Side-chain recognition between a minibinder and a DUF4174 protein

The target is a DUF4174 domain-containing protein from Rhodobacterales: MQTLDDNDPQAVFVVILREFLVARDIEMIIRDFCSDARVVLARTLDDAMAALPSGKIRAAFIQMDAKAFSDSEFSQRVASDGGRTVLVGLDVDEAVPKGWATLRFPFVEQDVSALLAKDATPGPDQGTEAG

The starting minibinder is: SEEEEEDLKEMEEFMESLINLLMQYLRVFKERGSIEKYFEYRDRMLNRAVEELKEKYPDNPELVEKVVKKFREKLAKKEKEELSQ

Here is the predicted structure of the unmutated complex.
């Protein structure tokens, strides 16, 4: 199992959102976290798939209905790469598949940073360590 | 002038789309009792939008400033109306 530090192979991050400015905001936060990240910004799954560089997807920030995304080929690629799916939106507290995370609007930079630092923390609990 | 008119139209469409998004989010944040968080988000998005306009239209900084001022005032009026209810 590879470590999560900067010595790992270059990480791929995918951001699929309807609003360009929100996607750009998340991209900048990702690059502050991991300066050599390869970030794909796309409006659709097809555009994201076509633009994927070599490497494994570490995280995907996806503004889509959970069922629609889980039925997609793209979600299978994220899972097979060992990456985390983060559903983004206004009403993302509804039931999501186990292992996925959510990013509810509005968010501050720290909300995104926490998800990136705890990318192995599945489910709705946010970074609370068990005692 | 024709180029400037086309640029202006594009800038205005961009800013109008942003205002529509922000008004949708204001309504949601108001329902959730999180209006302070809306203003933090709004300010971040407005700053990002200004940066994008300056990058896309580097030869027209005065026009960008004019459009941004117009749309900040439009947004402020819409926000005041929404919050008065």
């Amino acid at each position: 199992m590879q470590t999560l530090d900067d010595n790992d192979p270059q990480a791929v991050f995918v951001v699929i959102l309807r609003e360009f400015l929100v996607a750009r905001d998340i991209e900048m936060i990702i690059r502050d976290f991991c300066s050599d990240a390869r970030v794909v910004l796309a409006r659709t799954l097809d555009d994201a798939m076509a633009a994927l560089p070599s490497g494994k997807i570490r995280a995907a920030f996806i503004q889509m209905d959970a069922k629609a995304f889980s039925d997609s080929e793209f979600s299978q690629r994220v899972a097979s790469d060992g990456g985390r799916t983060v559903l983004v939106g206004l009403d993302v507290d509804e039931a999501v598949p186990k292992g996925w995370a959510t990013l509810r609007f509005p968010f501050v930079e720290q909300d995104v940073s926490a998800l990136l630092a705890k990318d192995a923390t599945p489910g709705p609990d946010q970074g609370t360590e068990a005692g | 002038s024709e180029e400037e008119e086309e640029d202006l139209k594009e800038m205005e469409e961009f800013m109008e789309s942003l205002i529509n998004l922000l008004m949708q989010y204001l309504r949601v944040f108001k329902e959730r009792g999180s209006i302070e968080k809306y203003f933090e988000y709004r300010d971040r998005m407005l700053n990002r939008a200004v940066e994008e306009l300056k990058e896309k239209y580097p030869d027209n900084p005065e026009l960008v400033e004019k459009v941004v001022k117009k749309f900040r005032e439009k947004l402020a009026k819409k926000e005041k109306e929404e919050l008065s209810q």

All structures and outcomes here come from computation, not from experiment.

The first design carries L21->H and Y25->V in helix 1 of the starting binder, which has no reliable placement on the target. The pair greatly improves predicted binding, and this design becomes the current lead. Binder H21 lies against target E19, V22 and F105, and V25 against target L90, F105 and P106. Valine may fit a hydrophobic patch too cramped for tyrosine, and histidine may suit its partly polar edge, but their effects cannot be separated.

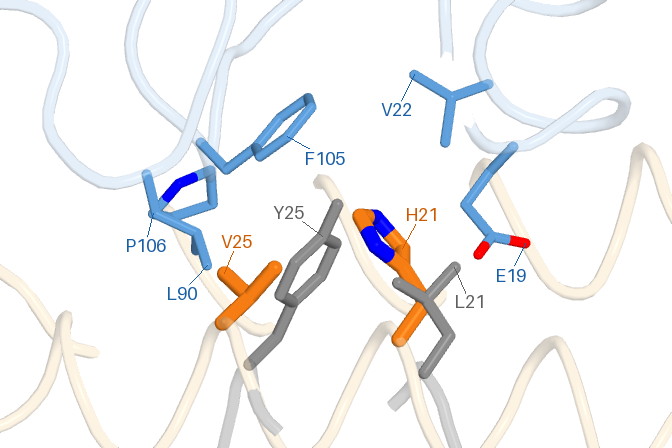
L21->H and Y25->V, with old side chains in gray, new ones in orange, and target E19, V22, L90, F105 and P106 in blue. Each close-up shows one of several predicted models, with close polar atoms joined by dashes; the description keeps to bonds found in a majority of the models.

Next come R32->T and R48->Q. Binder R32 hydrogen-bonds to the target's L90 backbone and pairs with its D91, near the like-charged R104. R48, in helix 2, touches target L21 and M28 and forms a salt bridge with D25. The modelled grip loosens. T32 has no steady contact and Q48 keeps only target L21, so the lost charge pairs are a likely cause.

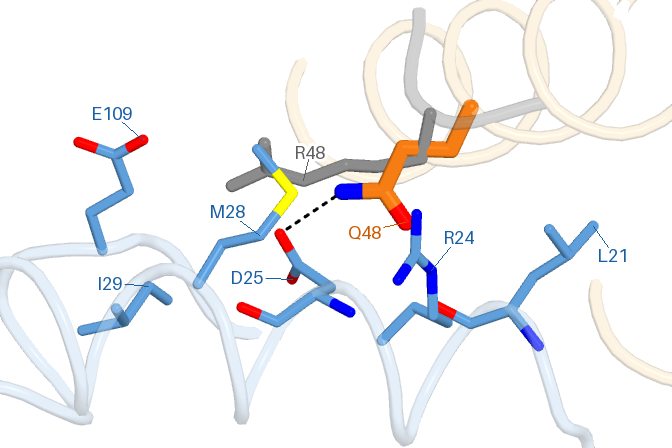
R48->Q beside target L21, D25 and M28.

S17->D replaces a serine hydrogen-bonded to target E19, while R48->A removes the arginine paired with target D25. Affinity is estimated to be far below that of the current lead, and no dependable binding position emerges. Aspartate may repel E19, and alanine offers D25 no charge.

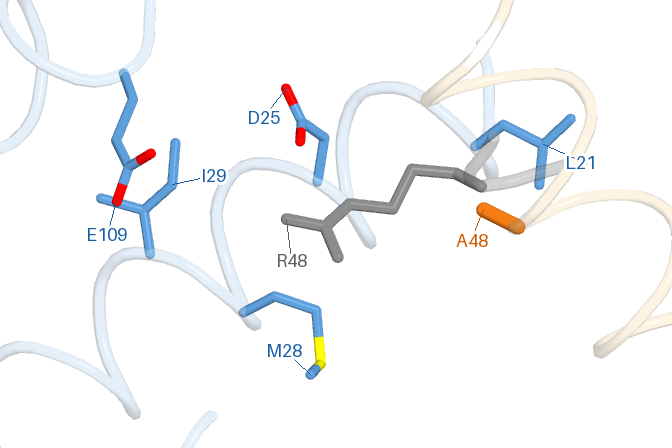
R48->A near target L21, D25 and M28.

Binder E40 rests on target V108, while R44 pairs with target D25, touches E109 and hydrogen-bonds to the F107 backbone. If E40->W and R44->V are introduced, the prediction is severe impairment, with no settled complex. Valine cannot reproduce the arginine's polar bonds, although the bulk of tryptophan may also contribute.

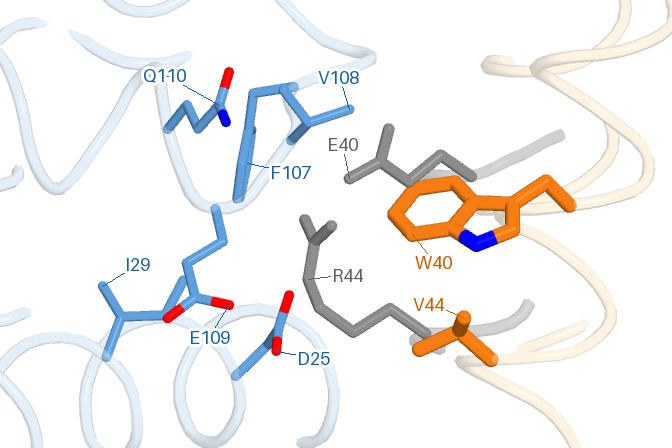
E40->W and R44->V near target D25, F107, V108 and E109.

Consider R32->K with Y41->I, changing the arginine at target L90 and D91 and the tyrosine lying on target F105, P106 and F107. Predicted binding is much worse, and the binder's placement becomes uncertain. Isoleucine probably covers this ring-rich loop less well, and lysine keeps arginine's charge without its hydrogen-bonding geometry.

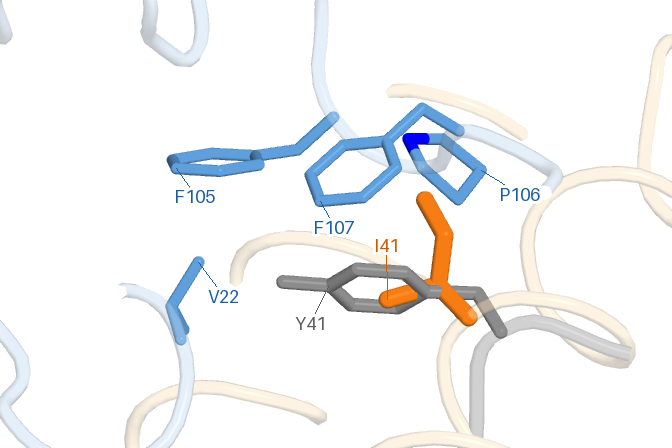
Y41->I, overlaid on the earlier design's pose, with target F105, P106 and F107.

Another design combines Q24->L, V25->W, F29->N and R44->I. Binder Q24 grazes target L90, V25 and F29 both meet target P106, and R44 holds target D25 and F107. The computed grip loosens sharply, leaving no trustworthy arrangement. Crowding by tryptophan and loss of the arginine are both plausible causes, though neither is isolated.

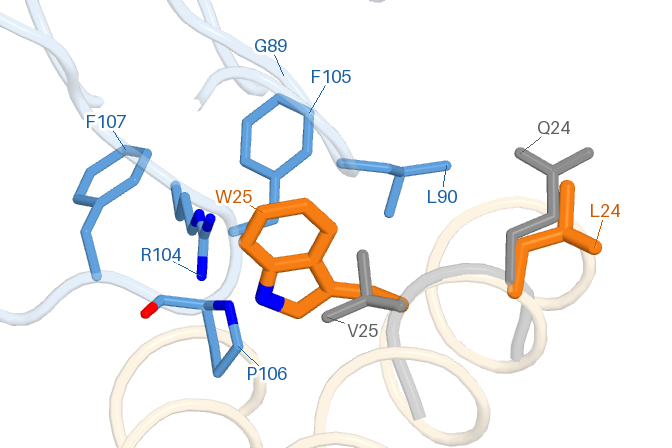
V25->W and Q24->L, overlaid on the earlier design's pose, with target L90, F105 and P106.

R48->Y alters the arginine spanning target L21, D25 and M28, and E55->W alters a residue with no steady partner. Estimated affinity falls far below the current lead's, and the binder cannot be placed reliably. Aromatic bulk seems a poor exchange for charge on this part of helix 2.

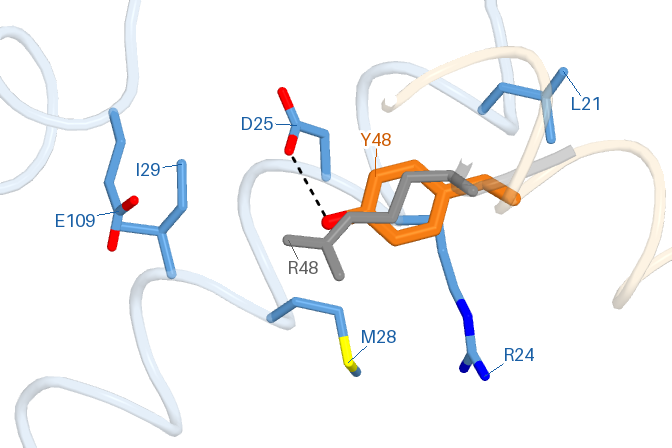
R48->Y among target L21, R24, D25 and M28.

Binder V25 sits on the patch around target F105, E40 on target V108, M45 on target V22 and D25, and R48 on that same aspartate. With V25->L, E40->D, M45->Y and R48->Q, the computed verdict is heavy impairment, and no clear binding mode remains. An earlier Q48 design stayed docked, so the other substitutions probably contribute, perhaps through crowding at positions 25 and 45.

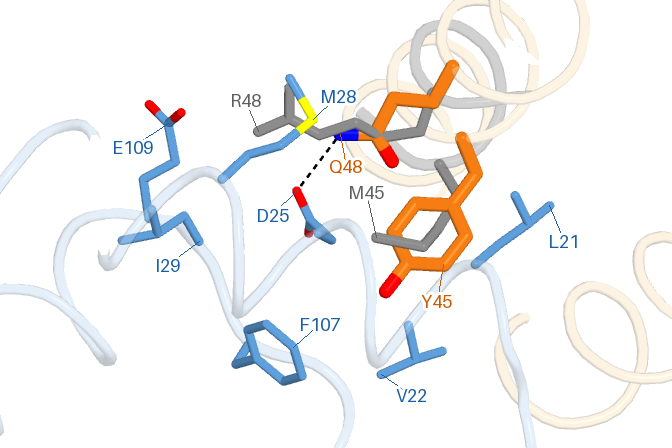
R48->Q and M45->Y near target L21, V22, D25 and M28.

Consider Q24->E and E40->I, at binder residues that brush target L90 and rest on target V108, respectively. Predicted binding improves, making this the current lead. E24 lies against L90 and gains a salt bridge to target R18, while I40 stays on V108. The new charge pair, a better hydrophobic match for the valine, or both may be responsible.

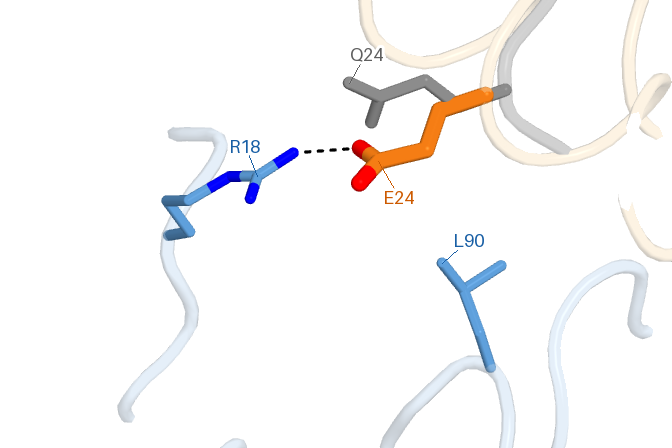
Q24->E with target R18 and L90.

K37->T and Y41->F both face one target loop: K37 runs along its P106, F107 and V108 and pairs with nearby D111, while Y41 covers F105 through F107. The modelled grip weakens. T37 reaches only P106, and binder E24 loses its bridge to target R18, though F41 keeps the tyrosine's partners. The missing salt bridges or the missing hydroxyl could account for the decline.

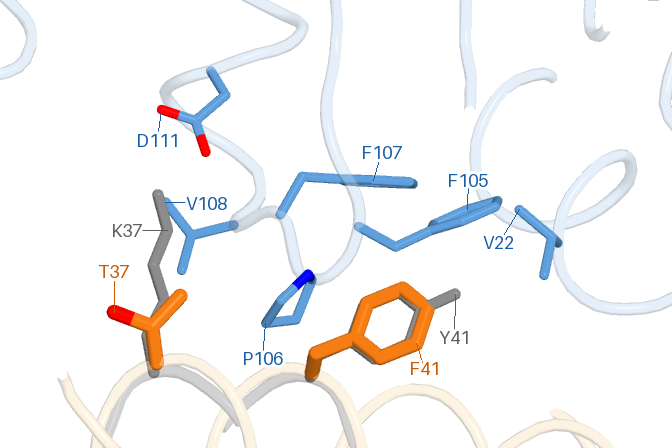
K37->T and Y41->F against target F105, P106, F107, V108 and D111.

V25->G strips away the side chain on target L90, F105 and P106, and I40->V shortens the one on target V108. Affinity is estimated to be much lower than the current lead's. G25 only skims P106, and V40 has no lasting contact. Binder K37 slips off target P106 and F107 and E24 parts from target R18, although M45 gains target L21. The smaller residues probably leave the interface underfilled.

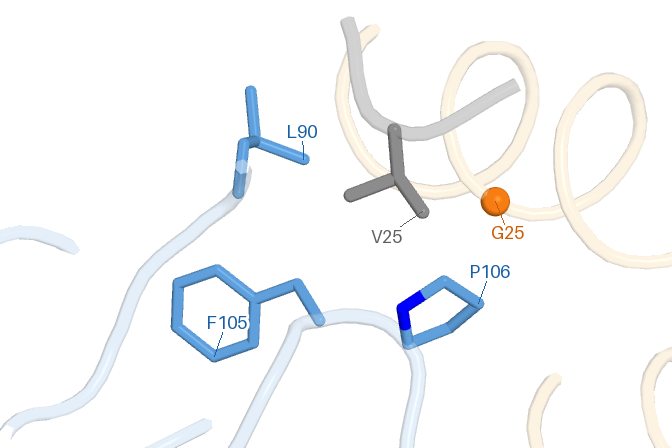
V25->G beside target L90, F105 and P106.

Binder F29 touches target P106, and R48 bridges to target D25. If F29->N and R48->P are introduced, binding is expected to suffer greatly. No convincing complex forms. Proline removes the charge and may distort helix 2, while asparagine puts a polar group beside a nonpolar ring.

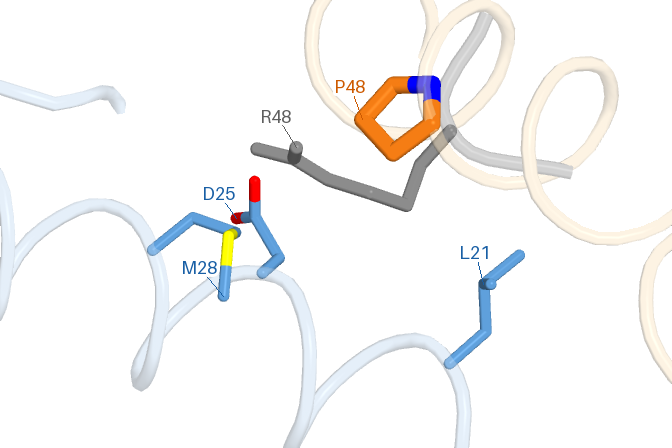
R48->P, overlaid on the earlier design's pose, with target L21, D25 and M28.

Consider F14->K with R44->M, replacing the phenylalanine on target L21 and the arginine bonded to target D25 and F107. Predicted binding worsens greatly, and the docking becomes indeterminate. Methionine, like valine and isoleucine before it, lacks arginine's charge and hydrogen-bond donors, and lysine is probably a poor partner for leucine.

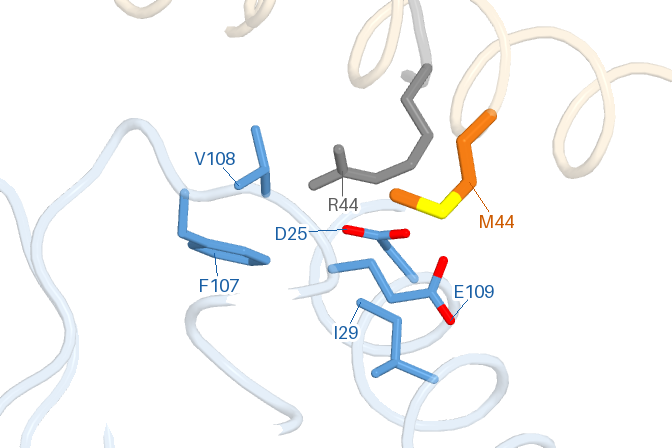
R44->M near target D25, F107, V108 and E109.

V28->A and F29->A trim side chains that graze target L90 and touch target P106, respectively; the accompanying F39->N and R72->K change residues with no steady target contact. The computed grip tightens, and this design becomes the current lead. Both alanines retain those contacts. Binder R32 gains a hydrogen bond to the target's F105 backbone and Y38 reaches target P106, although E24 loses its bridge to target R18 and R44 leaves target V108. Smaller side chains may let the loop settle closer, but no single substitution can take the credit.

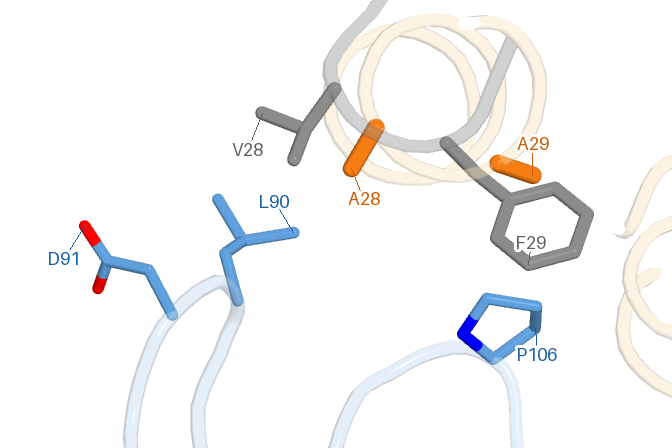
V28->A and F29->A beside target L90, D91 and P106.

R27->K changes a residue with no regular partner, while K37->T again removes the lysine that lines the target loop and pairs with its D111. Estimated affinity is close to that of the current lead, which stays in place. T37 keeps target P106 and F107 but gives up V108 and D111. That salt bridge seems dispensable here, hinting that Y41->F mattered in the earlier pairing, though the surrounding sequence differs.

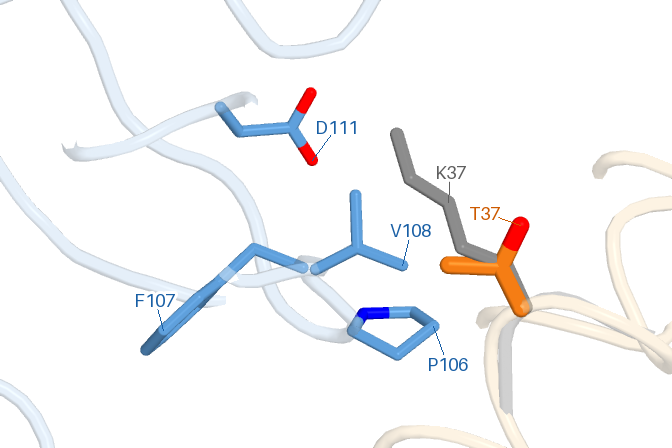
K37->T with target P106, F107, V108 and D111.

Binder F14 rests on target L21, whereas V64, in helix 3, has no steady target contact. With F14->M and V64->I, the prediction is essentially no change, and neither is carried forward. M14 still meets target L21, although binder R48 loses touch with it. A flexible hydrophobic side chain apparently serves about as well as the ring.

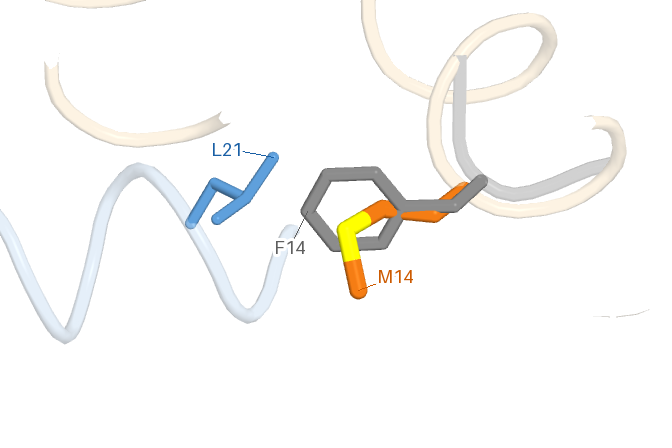
F14->M against target L21.

The best design overall carries L21->H, Q24->E, Y25->V, V28->A, F29->A, F39->N, E40->I and R72->K. It has a confidently modelled interface and is predicted to bind far better than the starting binder.

Its sequence is: SEEEEEDLKEMEEFMESLINHLMEVLRAAKERGSIEKYNIYRDRMLNRAVEELKEKYPDNPELVEKVVKKFKEKLAKKEKEELSQ

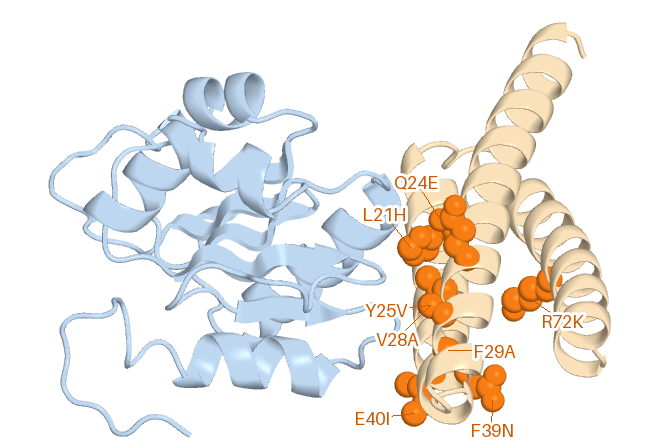
The final complex, with the target pale blue, the binder pale orange and side chains that differ from the start as orange spheres.

The predictions favor a binder that fits closely around the target loop from F105 to V108. On the binder, that means histidine at 21, compact valine at 25, tyrosines at 38 and 41, and R32 reaching the target backbone. Alanines at 28 and 29, glutamate at 24 and isoleucine at 40 also belong to favored combinations. Along the target helix bearing D25, the predictions favor binder arginines at 44 and 48, both paired with that aspartate. Around them, the binder's hydrophobic residues 14, 18 and 45 cover target L21 and V22, its S17 bonds to target E19, and its E52 and E55 pair with target R24.

The computed outcomes argue against replacing binder R44 or R48, putting glycine or a bulky residue at 25, giving up Y41, or introducing lysine at 14 or aspartate at 17. Methionine at 14 and threonine at 37 appear tolerated in the final sequence. Because every design changes several residues at once, each of these preferences remains an inference.